The starting design is an antibody Fv that sits against a DUF3606 domain-containing protein from Sphaerotilaceae, with both its heavy chain (HC) and light chain (LC) touching a helical stretch of the target.

Target: MTPDIPPPAPDETIDVHDDAALQRWAEHFGVTPSQIEEAVQAAGPQVRDVQSHLLDQGASAGAG

Starting design: VH: DVQLVESGGGLVQPGGSLRLSCTVSGISVSSGPMTWVRQAPGKGLEYIGYINSKGGTNYADSVKGRFTISKDTSKNTVYLQMNSLRAEDTAVYYCARLELGDNALELWGQGTLVTVSS VL: DIQMTQSPSTLSASVGDRVTITCQSSQNITGPMILSWYQQKPGKAPKLLIYWASYLQSGVPSRFSGSGSGTEFTLTISSLQPDDFATYYCAGLDLFGFWTFGQGTKLEIK

Folding the sequences together gives this model.
Amino acid sequence: MTPDIPPPAPDETIDVHDDAALQRWAEHFGVTPSQIEEAVQAAGPQVRDVQSHLLDQGASAGAG
Amino acid sequence: DVQLVESGGGLVQPGGSLRLSCTVSGISVSSGPMTWVRQAPGKGLEYIGYINSKGGTNYADSVKGRFTISKDTSKNTVYLQMNSLRAEDTAVYYCARLELGDNALELWGQGTLVTVSS
Amino acid sequence: DIQMTQSPSTLSASVGDRVTITCQSSQNITGPMILSWYQQKPGKAPKLLIYWASYLQSGVPSRFSGSGSGTEFTLTISSLQPDDFATYYCAGLDLFGFWTFGQGTKLEIK
């Protein structure tokens, strides 16, 4: 069952030090919390940049 | 100012091969993903494939196994190698660039026509 | 596989009309789908209008707007202008770099 979550703003930031927020973002993107942390490390904390990083990784990673 | 220019289109026989080029200026092909999209005459847009900044690729089922995307970073160029061409591959082929952050195809080339006809 | 279905396929309208085009995915999306809208005129490459479902691309007139989430998205032109007669496409992008385009909506002058 998909959570009824409003669409995120692209400038919204992910706080990887807030475990609850990290879990919610991992669920939103359909990835693990570690993948969100890695994306923030690599691309910065803005949702738009995290999503771009996950996209740029996805072609080589396959279904995960 | 970023520009994408496709080249290499033309007339080819069924079963033949053709390589398209997408030459990029103003930004590196290694700084973000590149996408190929085609449009058959009078039809809608069809995703072909994608190459990410690390060289990973993904393809639509209709071309998987026949088409290969690669890049040459020294020439700032992305290639679409098309093998075993069929009449239904007749289309204008566009390269497009996903702008990181916007996550949409902001930049498009002018397209190059491929006609597969006996 | 996810399909994007646009409605209507063809829309006739007059200058000044408010126009709405709908894009719907064939399956529920549990993760984010990045939805964007494109305009294409004959003989030209598509032009990005809307990114992130609702954000207006730079240089696009403010009469264009997008909304929606989940499986249903809309593009609205609040007061149609002569330059807006074109074909419109929605597109979804998944986390694996796979794009799916709607079949297009041709907007014609009435």

Each chain is numbered sequentially. HC CDR-H2 hydrogen-bonds to target Leu55 and Asp56, while CDR-H3 meets target Arg48 and Ser52. The LC rests on target His28, Phe29, Gln51 and Leu55 and reaches the proline-rich N-terminal loop. All structures here are computed, as is every verdict on binding; nothing is measured. Each mutant is compared with the reference, the best design so far, which is initially the starting design.

## HC Gly56 and Asn103

What happens when HC G56D is paired with HC N103L? The pair is predicted to strengthen binding, and this mutant becomes the reference. In CDR-H3, Asn103 hydrogen-bonds to target Ser52 and the Arg48 backbone; leucine instead packs against target Gln51 and Ser52. The new HC Asp56 makes no lasting contact. Nonpolar packing may suit this helix face, though neither mutation is tested alone.

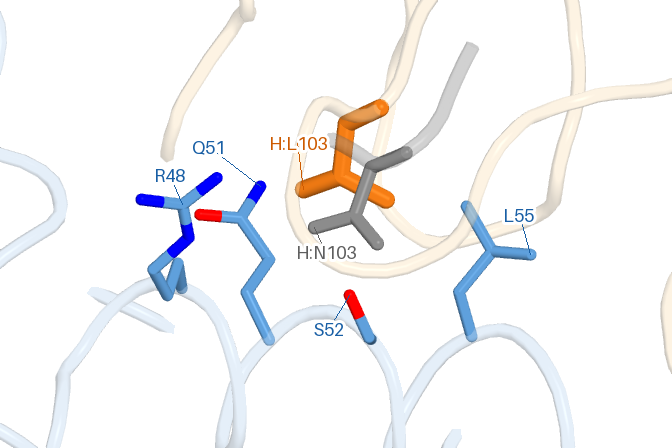
HC N103L beside target Arg48, Gln51, Ser52 and Leu55, with the old side chain gray, the new one orange and the target blue. The close-ups each come from a single predicted structure, whose polar contacts are dashed; only those that persist from model to model count as bonds in the text.

## LC Tyr51 and Leu95

How do LC Y51Q and LC L95S fare together? They are predicted to destabilize the complex, so the reference stays. Framework Tyr51 only grazes target Arg48, and glutamine finds no regular partner. In CDR-L3, Leu95 packs against target Leu54, whereas serine merely brushes its neighbors. Lost hydrophobic contact is a plausible cause.

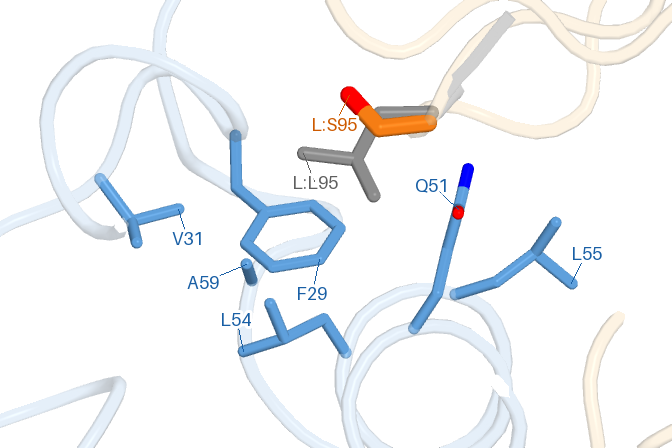
LC L95S near target Phe29, Gln51, Leu54 and Leu55.

## HC Leu100 and Leu103

What do HC L100T and HC L103V do to CDR-H3? Predicted binding weakens sharply, and both are dropped. The two leucines cover target Gln51, Ser52 and Asp56. Shorter, beta-branched side chains may not reach as well, but the mutant cannot be placed reliably enough to tell.

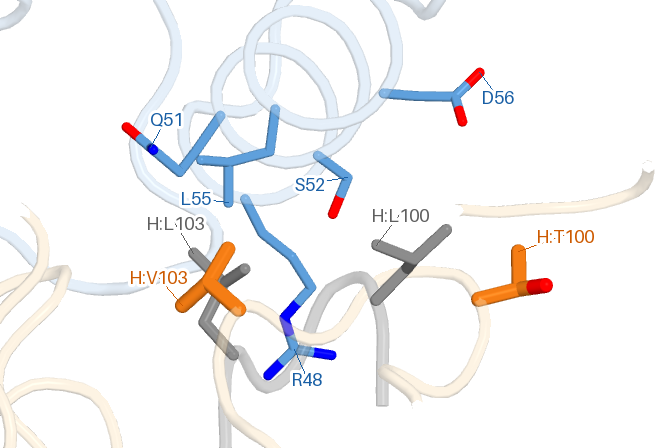
HC L100T and L103V with target Gln51, Ser52 and Asp56.

## HC Leu100 and Gly101

And if the loop takes HC L100S with HC G101P? This is predicted to destabilize the complex greatly and is not kept. In the reference, Leu100 packs on the helix while the Gly101 backbone hydrogen-bonds to target Arg48 and Ser52. Serine offers less surface, and proline restricts the backbone and lacks an amide hydrogen. Either could matter; the mutant's pose is uncertain.

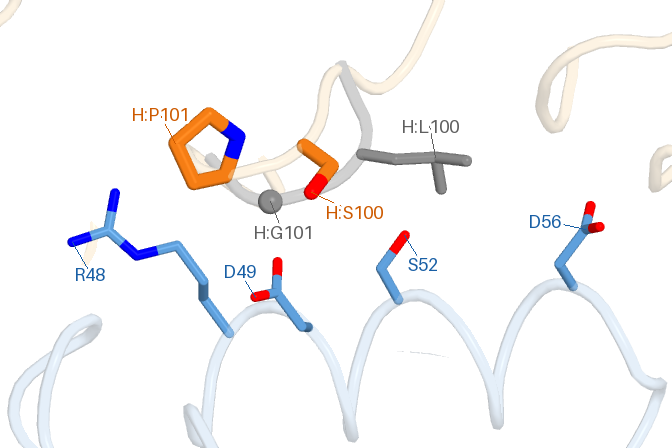
HC L100S and G101P beside target Arg48, Ser52 and Asp56.

## HC Leu103 and LC Pro32

What comes of the reversion HC L103N, combined with LC P32F? The mutant is predicted to weaken binding and is set aside. Asn103 hydrogen-bonds to target Gln51 and Ser52, while the CDR-L1 phenylalanine keeps proline's contact with target Phe29 but exchanges His28 for Gly30. Added hydrogen bonds do not guarantee a gain, although either mutation could be responsible.

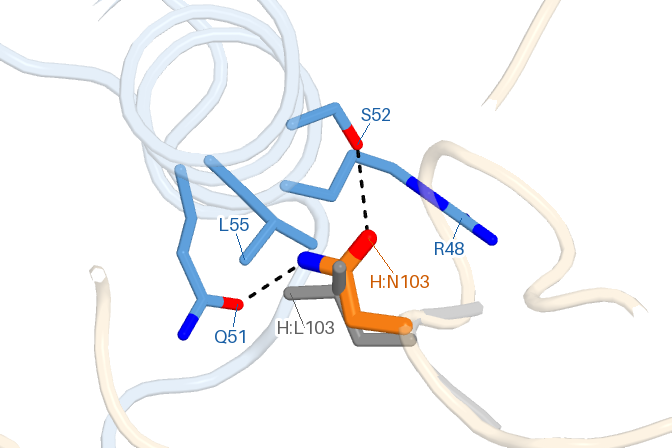
HC L103N with target Arg48, Gln51, Ser52 and Leu55.

## HC Leu98

Is there room for HC L98R? A large destabilization of the complex is predicted, so leucine stays. This CDR-H3 residue has no persistent target contact in the reference, and the mutant has no dependable pose, so contacts do not explain the result. A long, charged side chain may disturb the loop's own packing.

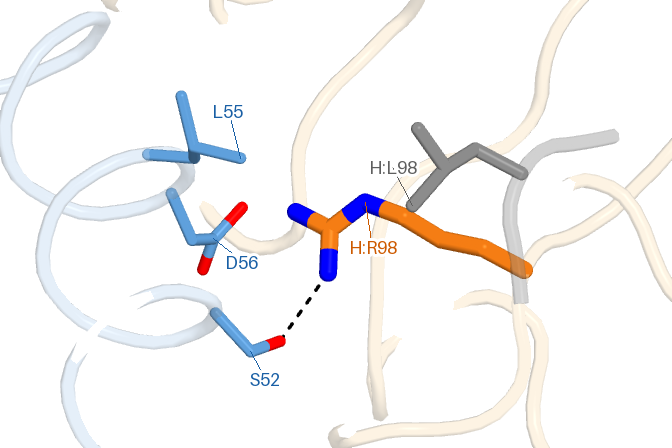
HC L98R near target Ser52, Leu55 and Asp56.

## LC Gly31 and Ile34

How does CDR-L1 respond to LC G31Y and LC I34V? The two are predicted to stabilize the complex, giving a new reference. Gly31 scarcely reaches target His28. Tyrosine packs among target Pro8, Trp25, His28, Phe29 and Val47, and hydrogen-bonds to Glu12 and the Ala9 backbone. Its ring seems suited to this largely nonpolar pocket, and its hydroxyl to the polar rim. Val34, meanwhile, has less contact with target Gln51 than isoleucine does.

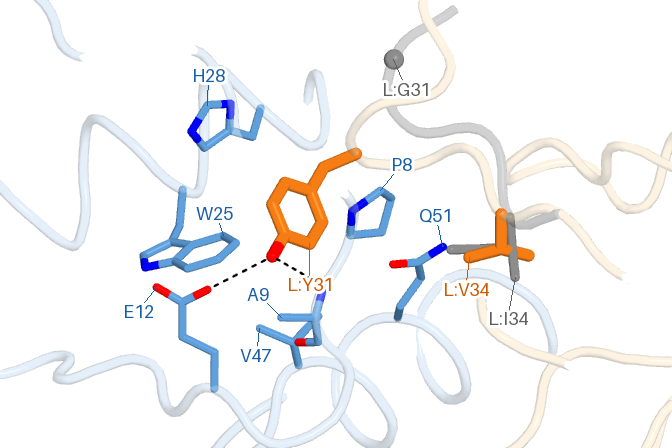
LC G31Y and I34V among target Pro8, Glu12, Trp25, His28, Val47 and Gln51, with the old binder laid onto the new pose.

## HC Pro33 and LC Leu93

What follows from HC P33L together with LC L93P? They are predicted to weaken binding severely, and the reference stands. Both original residues, in CDR-H1 and CDR-L3, press on target Leu55, and Pro33 also meets target Asp56. Removing one proline and adding another could reshape both loops, but no trustworthy pose emerges.

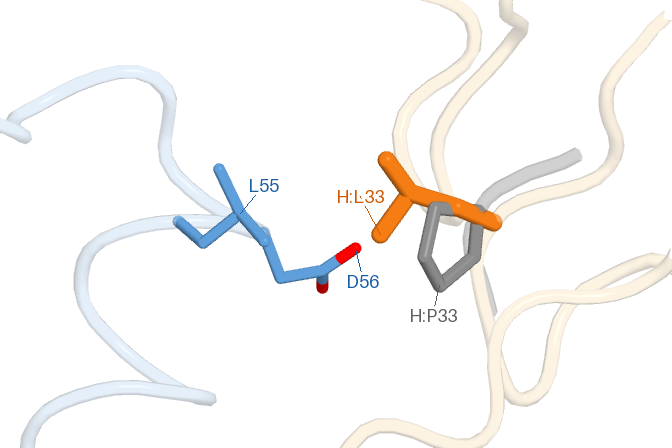
HC P33L beside target Leu55 and Asp56.

## HC Leu100

Does the isomer swap HC L100I matter? It is predicted to destabilize the complex, so leucine is retained. Isoleucine still touches target Ser52 but loses Asp56, and the hydrogen bond from LC Tyr31 to target Glu12 also disappears. Since size is unchanged, the position of the branch probably matters.

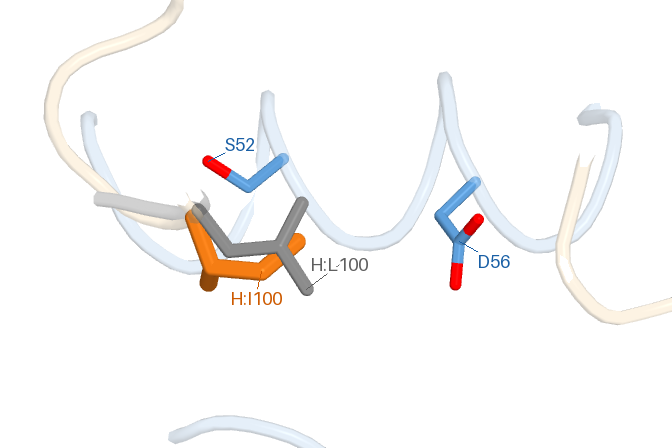
HC L100I with target Ser52 and Asp56.

## LC Val34

What does the polar mutation LC V34N bring? Binding is predicted to weaken greatly, and valine stays. Asparagine turns a glancing contact with target Gln51 into a hydrogen bond. However, HC Gly101 loses its hydrogen bond to target Arg48, and HC Asp102 loses its salt bridge to the same residue. The local gain may come at the cost of a shifted interface.

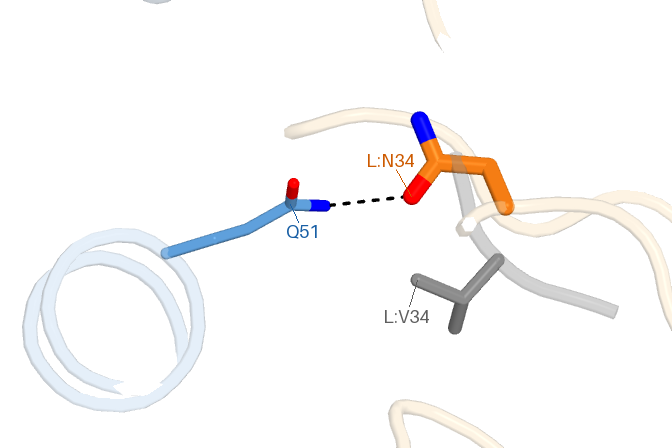
LC V34N next to target Gln51.

## HC Leu100 and LC Leu93

Where do HC L100V and LC L93T lead? The prediction is a strongly destabilized complex, and neither is kept. These leucines cover target Ser52, Leu55 and Asp56. Shortening both plausibly loosens the fit against the helix, though the mutant's placement is too doubtful to show it.

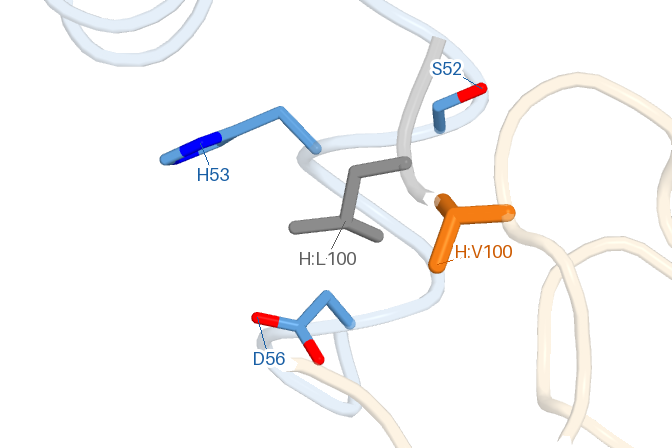
HC L100V near target Ser52, His53 and Asp56.

## LC Pro32

How does LC P32I compare? It is predicted to weaken binding, so proline remains. Pro32 packs against target Phe29, and its backbone hydrogen-bonds to target Gln51; isoleucine holds neither contact. Neighboring LC Tyr31 also loses target Ala9 and Val47, suggesting that proline helps position the loop.

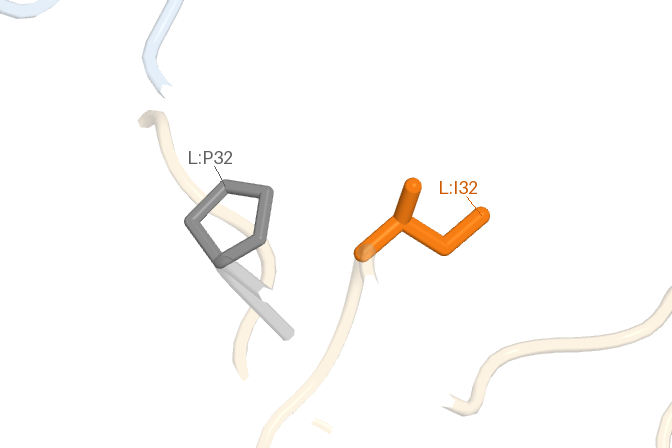
LC P32I, with the old binder laid onto the new pose and no target residue near enough to draw.

## HC Asn52

What difference does one methylene make in HC N52Q? The longer amide is predicted to destabilize the complex and is not adopted. In CDR-H2, Asn52 hydrogen-bonds to the backbone of target Leu55 and Asp56; glutamine bonds to Leu55 and Gly58 instead. HC Pro33 and Leu100 each lose a packing contact, so the extra length may nudge the helix away.

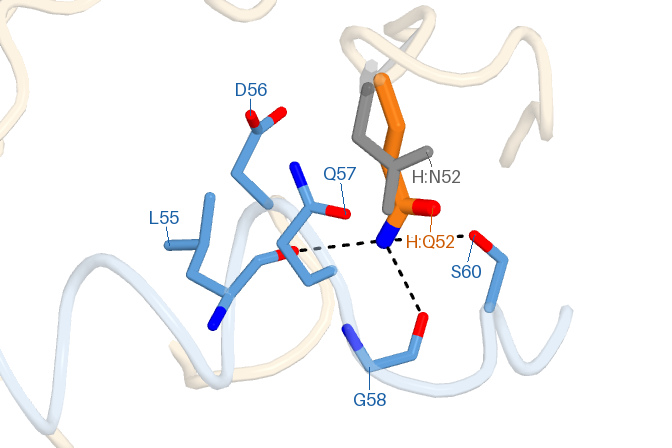
HC N52Q beside target Leu55, Asp56 and Gly58.

## LC Tyr31

What changes with LC Y31S? Weaker binding is predicted, and tyrosine stays. Serine keeps a hydroxyl but only skims target His28, giving up the pocket packing and both hydrogen bonds. LC Trp52 also loses target Pro8, Ala9 and Val47. This single mutation supports tyrosine as a contributor to the earlier CDR-L1 gain.

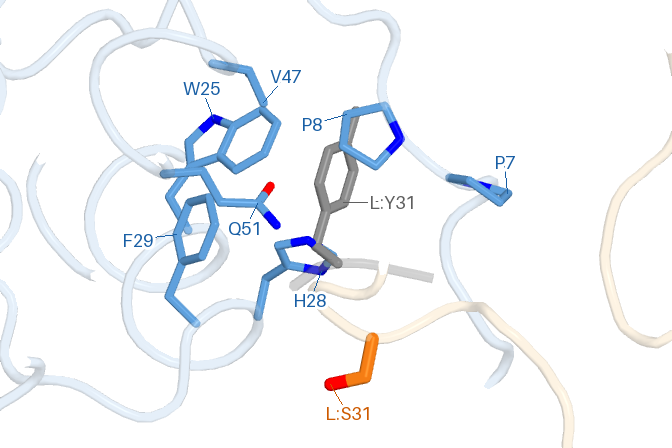
LC Y31S among target Pro8, Trp25, His28, Phe29 and Val47.

## LC Tyr31 and Gly97

How about LC Y31W with LC G97R? Together they are predicted to destabilize the complex heavily, leaving the reference in place. Tryptophan is bulkier than tyrosine and lacks its hydroxyl, while arginine adds size and charge where CDR-L3 Gly97 just grazes target Leu55. Either might crowd the interface, but there is no reliable pose to check.

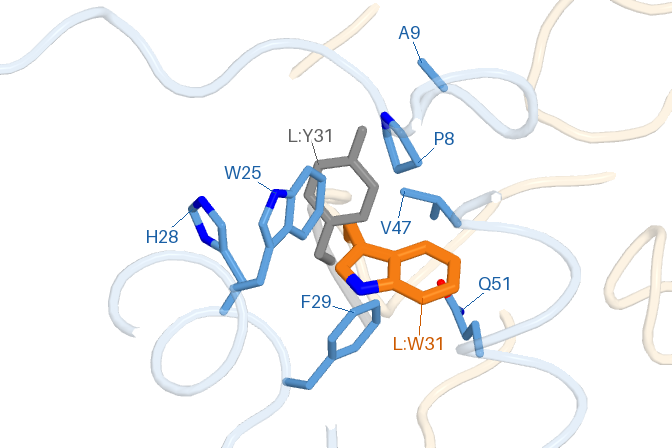
LC Y31W near target Pro8, Trp25, His28 and Val47, with the mutant laid onto the earlier design's pose.

## LC Met33

What is the effect of LC M33L? It is predicted to strengthen binding, and the mutant becomes the reference. Methionine lightly touches target Pro8 and Gln51, and leucine only Pro8, so contacts do not account for the gain. The less flexible side chain might steady CDR-L1.

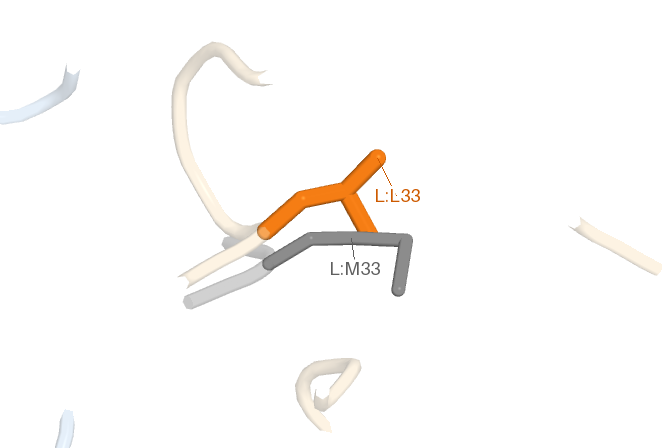
LC M33L, with no target residue close enough to draw.

## HC Lys54 and LC Trp52

What do HC K54S and LC W52V do in combination? They are predicted to weaken binding substantially and are discarded. Serine replaces lysine's packing on target Gln57 with a hydrogen bond. In CDR-L2, Trp52 spans target Pro8, Ala9, Pro10, Val47 and Arg48, while valine reaches only Pro10. Losing that broad ring is the likelier cause, though it is not isolated.

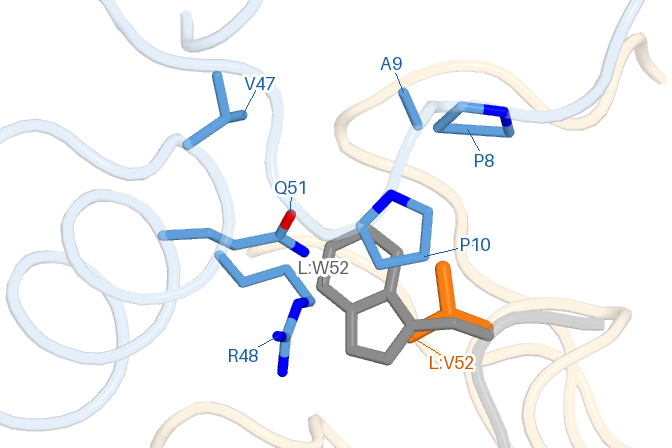
LC W52V with target Pro8, Ala9, Pro10, Val47 and Arg48.

## HC Leu100 and Gly101 revisited

How does HC L100I behave alongside HC G101P? The complex is predicted to be greatly destabilized, and the reference holds. The mutant has no convincing pose. Isoleucine alone costs less in an earlier reference, which suggests that proline adds harm, perhaps by disrupting the backbone bonds to target Arg48 and Ser52.

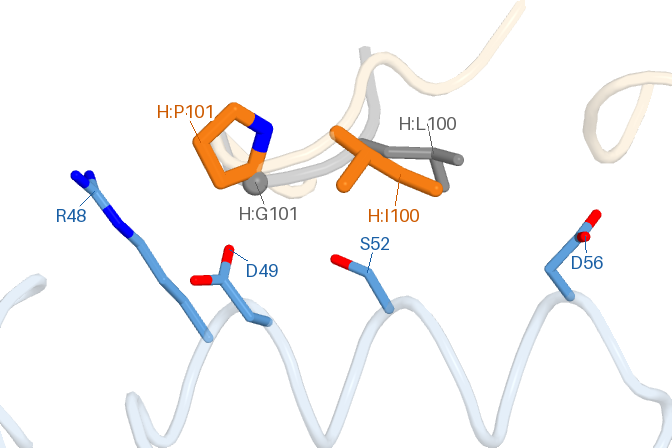
HC L100I and G101P beside target Arg48, Ser52 and Asp56.

## The resulting design

Which design comes out best overall? It carries HC G56D and N103L with LC G31Y, M33L and I34V. It is predicted to bind much more strongly than the start, with moderate confidence in the modelled interface.

Final design: VH: DVQLVESGGGLVQPGGSLRLSCTVSGISVSSGPMTWVRQAPGKGLEYIGYINSKGDTNYADSVKGRFTISKDTSKNTVYLQMNSLRAEDTAVYYCARLELGDLALELWGQGTLVTVSS VL: DIQMTQSPSTLSASVGDRVTITCQSSQNITYPLVLSWYQQKPGKAPKLLIYWASYLQSGVPSRFSGSGSGTEFTLTISSLQPDDFATYYCAGLDLFGFWTFGQGTKLEIK

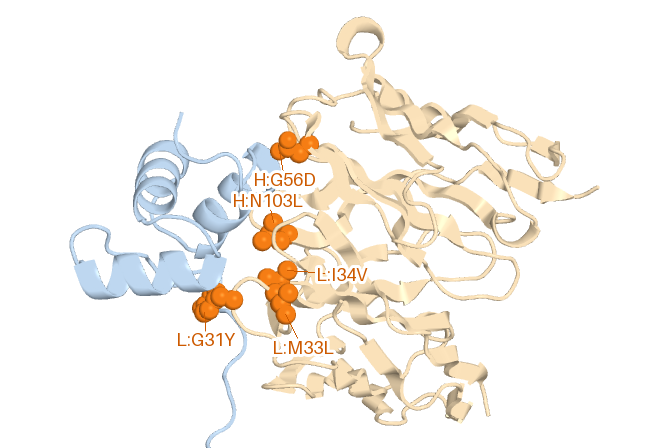
The final complex, with the target pale blue, the binder pale orange and side chains that differ from the start as orange spheres.

So what does this target want? Along its helix from Arg48 to Asp56, the predictions favor leucines at HC 100 and 103 and LC 93 and 95, though only Leu100 is tested alone. They also favor keeping HC Pro33 against target Leu55, and the polar anchors: HC Gly101 and Asp102 at target Arg48, and the short amide of HC Asn52, with HC Ser53 beside it, at target Asp56.

Between the target's N-terminal loop and its helices, the predictions favor aromatic rings, LC Tyr31 and Trp52, supported by LC Pro32 and nonpolar Leu33 and Val34. They disfavor shortened or beta-branched side chains at HC 100, new prolines in the CDR3 loops, arginine at HC 98, and polar replacements that gain one hydrogen bond while surrounding contacts are lost.